# A nanobody against ribosome-binding factor A

The target is ribosome-binding factor A from the Bacteroidota/Chlorobiota group.

Target sequence: MSIRTERIAGEIMKALAAPLKRIAEELSAGFITVTEVRVSPDLQTARIYISVFGGRVTPTDVLAHIEEEEAGRLRAQVARSIQLRYAPQLRFYVDDSLDRAQRINALLDSVRPADEAEQGEGGATGEDDA

Starting nanobody, numbered sequentially along the chain: QVQLVESGGGLVQAGDSLRLSCAASGLTSGILFMGWFRQAPGREREFVASISWDGDTSYGTDSVKGRFAISRDNAKNTMYLQMNSLKPEDTAVYYCAANVRISASRNRYYWGQGTQVTVSS

Backbone model:
């Protein structure tokens, strides 16, 4: 990963925070955050991992809504924010690491203390899942 | 190692106010946002409120809006939840969570241990 792609990925992550908050409110999807952005070496695509938590709409349904109804708007907003002539095409994926951490806590209350806790840092294991 | 410590919970009567605190320590990078979640017995954990590093706030349900206010003190890396006009249905364990930058393009979530809030009628 280059310094340039890492910087662009960070800027994309920042640019998506506000529109994802609006989308979460409109869908009653609870809380949506970007957990990781990976930009291709040729800068033509960006993989956006999102976490959806605490709402009544499933992460898969949120993803479908974004891809069908929001993708063009989000790409335009990213393009303005990072001042690129051509913004990368955005591809959205679900990151369930926050939800898995919640389920592990609930499970520990019931049956299996620690066996499934890959928890050295709770969500830390999510960093290598893609 | 990042740690989140909740405090301020307790037993109060309906109509009372309570202020929860969540202090973050062990940070090597900045906090992007912090939030409160709650879980009553037999219920799923639900989103209550969040605040980003630039002060932008969000609230979960209509029953929370107008009664609860989230704020933060960046100098202390501490988030607060002011809970006014408390109702018995607000009874739950309240959990703090923080989203912490671990690289320019990757974040990680941390959870606190929870603080009990009990509202009697």
């Amino acid at each position: 990963m280059s310094i340039r792609t890492e910087r662009i990925a960070g800027e994309i992550m920042k640019a998506l925070a506000a529109p994802l908050k609006r989308i979460a409110e409109e869908l009653s999807a609870g809380f949506i955050t970007v957990t990781e952005v990976r930009v291709s070496p040729d800068l033509q695509t960006a993989r956006i991992y999102i976490s959806v938590f605490g709402g009544r709409v499933t992460p898969t349904d949120v993803l479908a809504h974004i891809e069908e109804e929001e993708a063009g708007r989000l790409r335009a907003q990213v393009a303005r924010s990072i001042q690129l002539r051509y913004a990368p095409q955005l591809r959205f994926y679900v990151d369930d690491s926050l939800d898995r951490a919640q389920r592990i806590n609930a499970l520990l209350d019931s049956v299996r203390p620690a066996d499934e806790a890959e928890q050295g840092e709770g969500g830390a294991t999510g960093e290598d899942d893609a | 190692q990042v740690q989140l410590v909740e405090s301020g919970g307790g037993l109060v009567q309906a109509g009372d106010s309570l202020r929860l605190s969540c202090a973050a320590s062990g940070l090597t990078s900045g906090i992007l946002f912090m939030g409160w979640f709650r879980q009553a017995p037999g219920r799923e954990r639900e989103f209550v409120a969040s605040i980003s590093w630039d002060g932008d706030t969000s609230y979960g349900t209509d029953s929370v809006k107008g009664r609860f206010a989230i704020s933060r003190d960046n100098a202390k890396n501490t988030m607060y939840l002011q809970m006014n006009s408390l109702k018995p249905e607000d009874t739950a364990v309240y959990y703090c969570a923080a989203n912490v930058r671990i690289s320019a393009s990757r974040n990680r979530y941390y959870w606190g241990q929870g603080t009990q809030v009990t509202v009697s009628s």

All structures and binding outcomes here are computed, and none has been checked by experiment.

## The CDR1 and CDR3 loops

The first candidate carries F33→I in CDR1 + S105→K in CDR3, and computed binding goes down. It trades an aromatic ring for a branched side chain and adds a positive charge. Neither it nor the starting nanobody, our baseline, settles reliably on the target, so contacts cannot explain the drop.

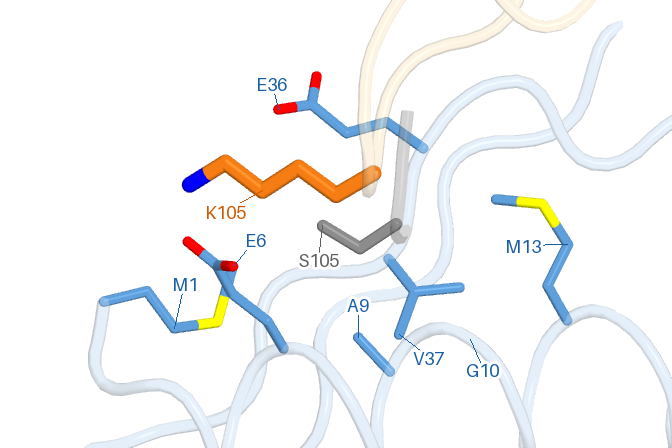
S105→K with target E6, M13 and V37; close-ups show old side chains in gray, new ones in orange and target residues in blue. Throughout, dashed lines are the polar contacts of just the one model drawn; a bond that most other predictions lack is treated as absent in the text.

N107→D in CDR3 is predicted to be damaging. The side chain keeps its shape, but gains a negative charge and loses its hydrogen-bond donor. The placement stays uncertain, so we cannot tell which matters.

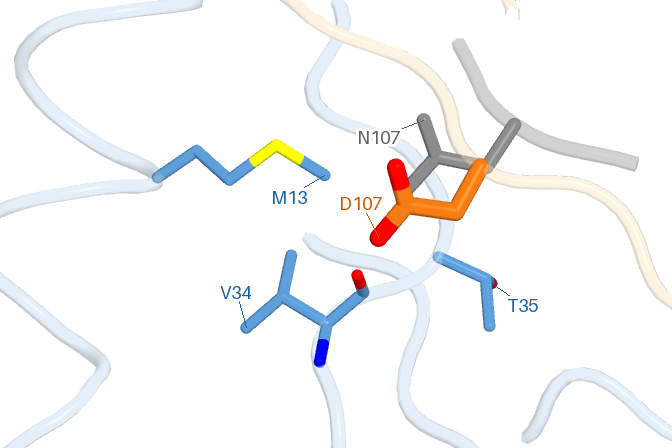
N107→D with target M13, V34 and T35.

With F33→Y + R101→N, predicted binding is essentially unchanged. Adding a hydroxyl in CDR1 and removing a CDR3 charge produces no well-defined interface.

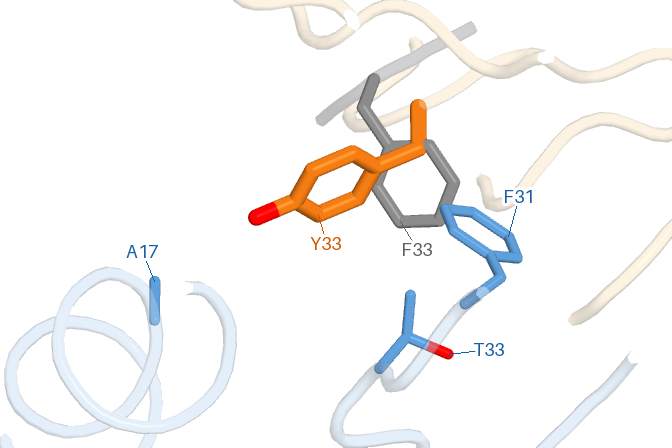
F33→Y with target A17, F31 and T33.

R106→N reduces predicted binding. A long, positive CDR3 side chain becomes short and neutral, though there are no trustworthy contacts to show why this costs anything.

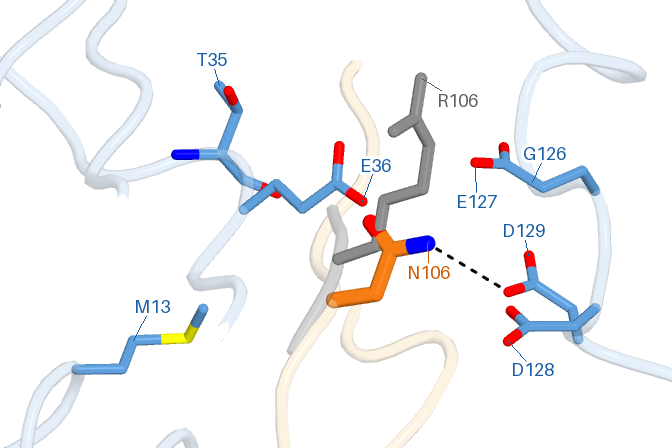
R106→N with target M13, T35 and E36.

R108→F + Y110→R is predicted to be tolerated. The pair effectively swaps a charge and a ring within CDR3, and the docking remains unresolved.

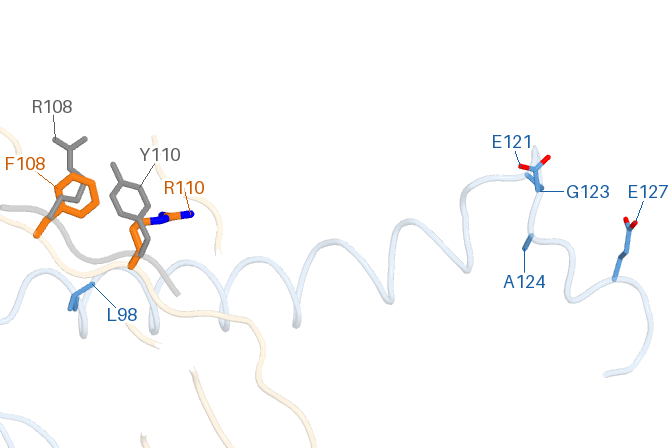
R108→F + Y110→R with target L98, E121 and E127.

For S105→N + N107→Y, computed binding hardly moves. Both CDR3 side chains grow, but tolerance in a complex this poorly defined says little about the room available.

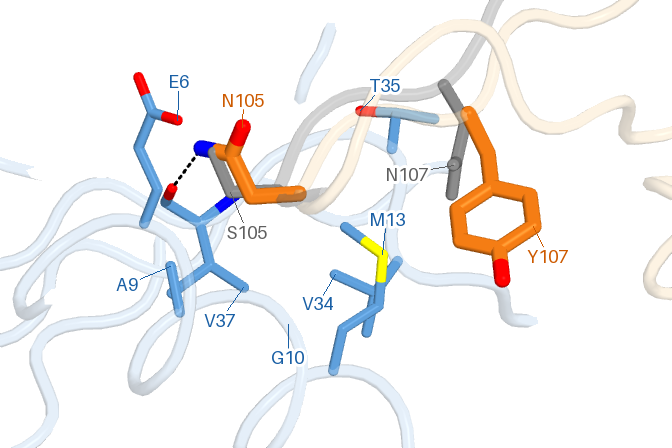
S105→N + N107→Y with target E6, M13, V34 and T35.

## CDR2 and the middle of CDR3

S58→D in CDR2 + R106→V is predicted to destabilize the complex. Both mutations make the nanobody more negative, and without a dependable model their effects cannot be separated.

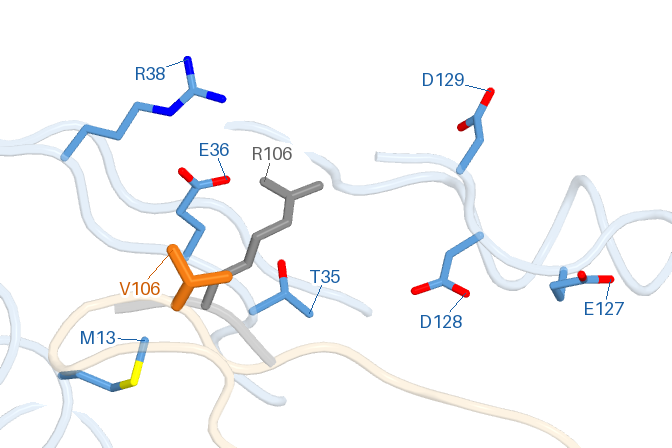
R106→V with target T35, E36 and R38.

Computed binding falls with R106→D + R108→T, again with no credible placement. Every replacement of R106 has accompanied a decline, hinting that its length or charge is useful, although only R106→N was tested alone. The starting sequence remains the baseline.

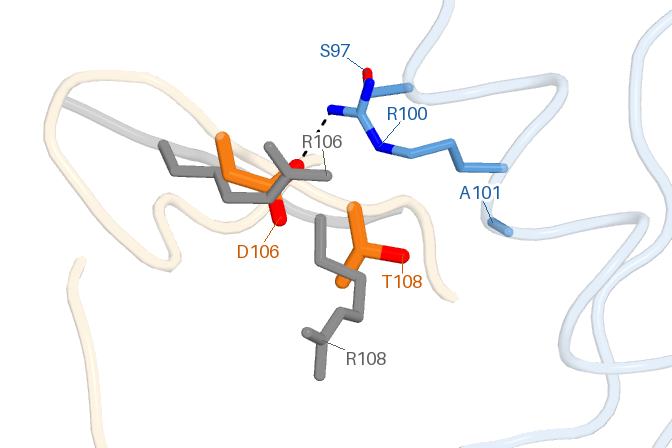
R106→D + R108→T with target S97, R100 and A101, the old binder overlaid on the new pose.

## Position 33 and the CDR3 stretch from 105 to 109

F33→W is predicted to stabilize the complex. The nanobody now adopts a well-defined position, with W33 resting against target F31. The larger indole probably offers that aromatic ring more surface than phenylalanine or tyrosine can. This candidate becomes the baseline.

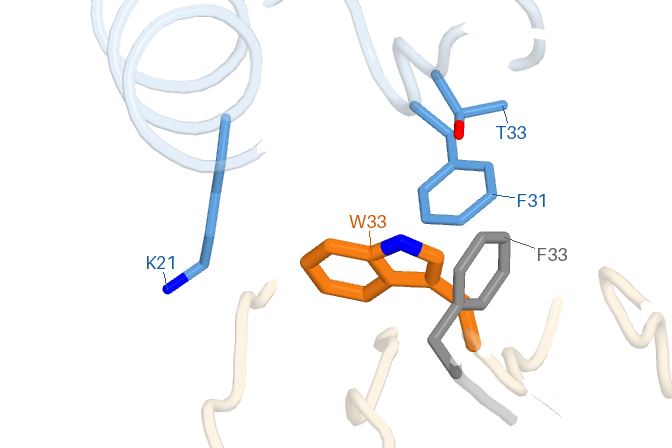
F33→W with target K21, F31 and T33.

Predicted binding is reduced by T57→N + N107→D + Y109→F. In the baseline, the backbone of T57 in CDR2 hydrogen-bonds to target K21. N107 lies against target M13, hydrogen-bonds to the backbone of target V34 and pairs main chain to main chain with target T35. Y109 hydrogen-bonds to target T33 and touches target T35 and L98.

The candidate loses this defined arrangement. Aspartate cannot donate a side-chain hydrogen bond to a backbone carbonyl, which makes N107→D a plausible culprit, but the other mutations may contribute.

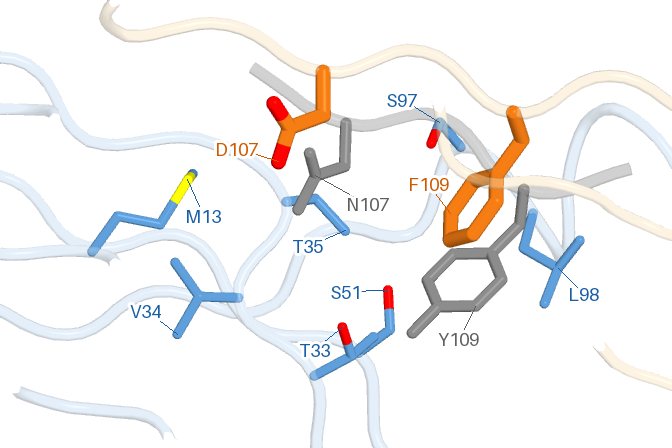
N107→D + Y109→F with target M13, T33, V34, T35 and L98.

With N107→D + R108→Y + Y109→R, computed binding drops sharply. R108 has no consistent partner to lose, but N107 and Y109 both engage the target's strand around T33–T35, and the docking again becomes uncertain. Opposite charges at these two positions may suit that uncharged stretch poorly, though no single mutation can be blamed.

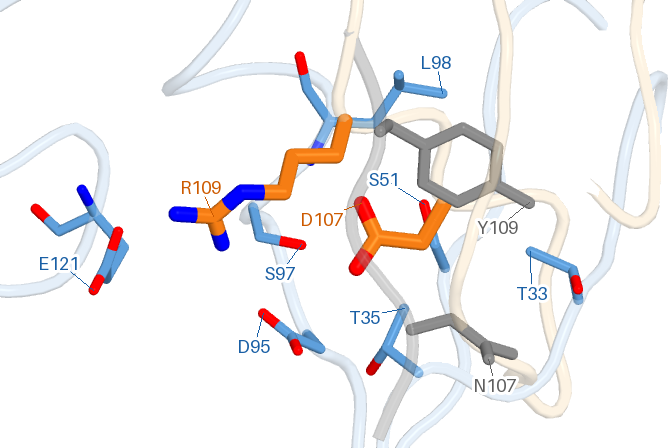
N107→D + Y109→R with target T33, T35 and L98, the variant overlaid on the earlier design's pose.

S105→A leaves predicted binding about the same. The serine's hydrogen bond to target E6 disappears and the nanobody repositions, while the main-chain bond to target V37 survives. The hydroxyl therefore seems dispensable here. The baseline keeps serine.

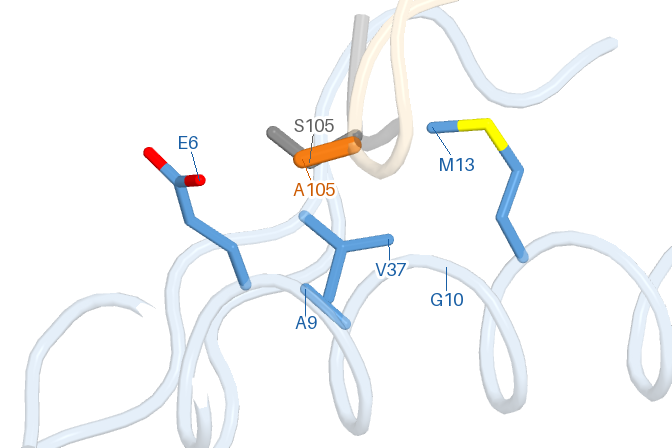
S105→A with target E6, M13 and V37.

## The loops facing the target's helices and strands

L32→V + A104→P is predicted to be advantageous. Neither leucine nor valine at CDR1 position 32 holds a lasting contact. A104 only grazes target E6 and G10, whereas P104 sits against E6 in the target's helix. Proline may also stiffen CDR3 in a useful shape, although the pair was not separated. Binder N99 loses a hydrogen bond to target T33, yet the net gain carries both mutations into the baseline.

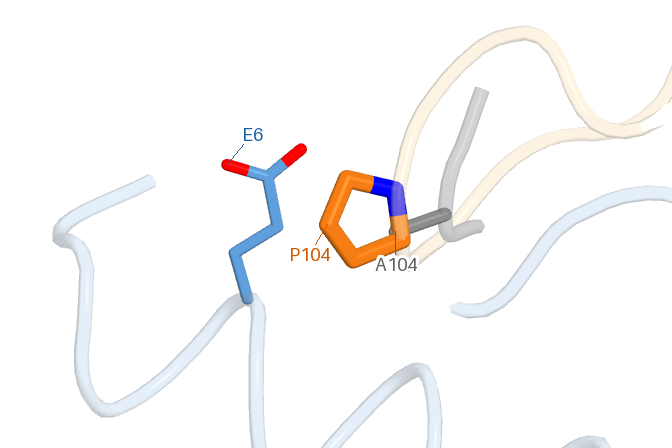
A104→P with target E6.

V32→L + W33→Y + P104→A is predicted to be severely damaging. W33 had been lying against target F31 and T33 and hydrogen-bonding to the latter, with P104 touching target E6. Now no reliable arrangement remains. This candidate differs from the well-docked F33→W design only by tyrosine at 33, which argues that tryptophan is specifically needed there.

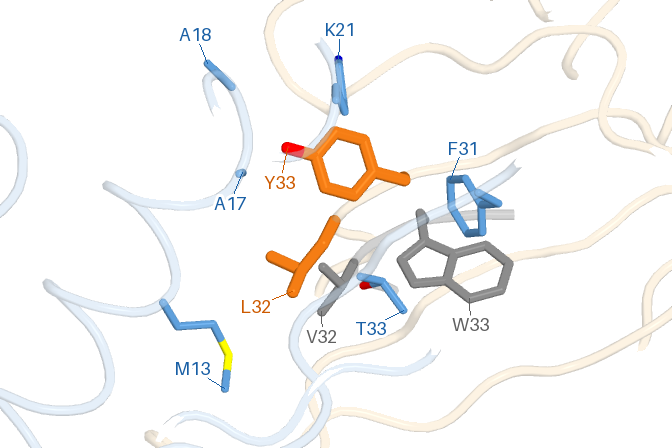
V32→L + W33→Y with target K21, F31 and T33.

With W53→S + N99→A + Y109→D, predicted binding is greatly improved. W53 in CDR2 has no persistent contact, and N99 only brushes target T33 and V34; neither replacement engages the target steadily. Y109 spreads across target T33, T35, S51, S97 and L98, while the smaller D109 hydrogen-bonds to S97 and stays against L98.

The nanobody resettles, and W33 reaches target L98. Framework W111 gains a hydrogen bond to that residue's backbone and contact with target A101. Trimming side chains may let both tryptophans approach this helix, but credit belongs to the three mutations together, and all are kept.

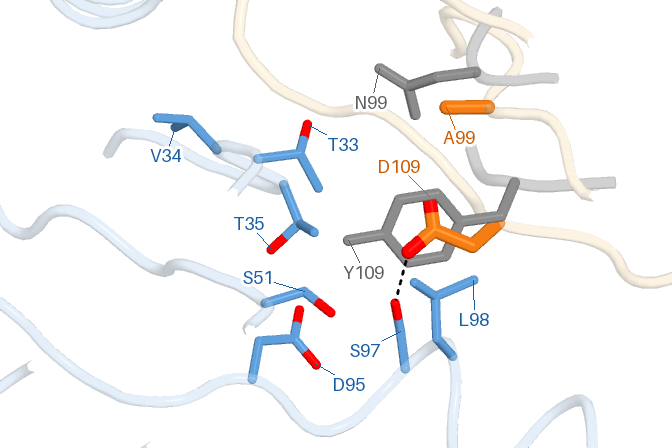
N99→A + Y109→D with target T33, T35, S97 and L98.

## What the target wants

That last candidate is the best overall, with predicted binding far above the start. It carries L32→V + F33→W + W53→S + N99→A + A104→P + Y109→D.

Final sequence: QVQLVESGGGLVQAGDSLRLSCAASGLTSGIVWMGWFRQAPGREREFVASISSDGDTSYGTDSVKGRFAISRDNAKNTMYLQMNSLKPEDTAVYYCAAAVRISPSRNRDYWGQGTQVTVSS

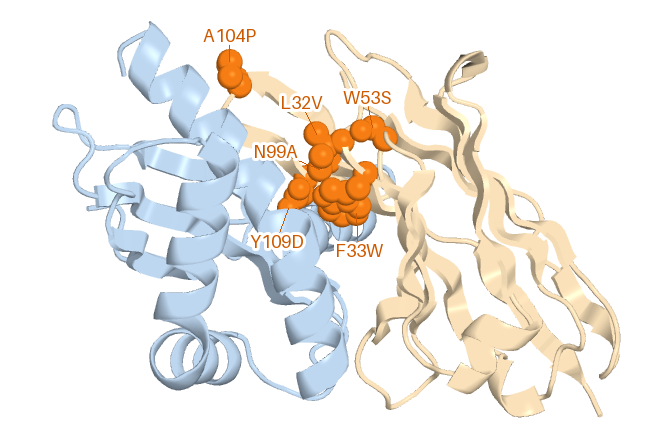
The final complex, with the target in pale blue, the binder in pale orange and side chains that differ from the start as orange spheres.

The predictions favor an aromatic surface against target F31, F53 and L98. Tryptophan at binder position 33 has the clearest support. Framework F37, F47 and W111 complete that surface in the final model, though they were never varied. The same goes for binder D56, which forms a salt bridge with target K21.

In CDR3, the models favor main-chain pairing of binder 105 and 107 with target V37 and T35. They favor asparagine at 107, arginine at 106 beside target E36, and a small residue at 105. Proline at 104 and aspartate at 109 suit target E6 and S97 respectively, although each arrived with other mutations.

The predictions argue against smaller side chains at binder position 33, aspartate at 107 and replacing R106.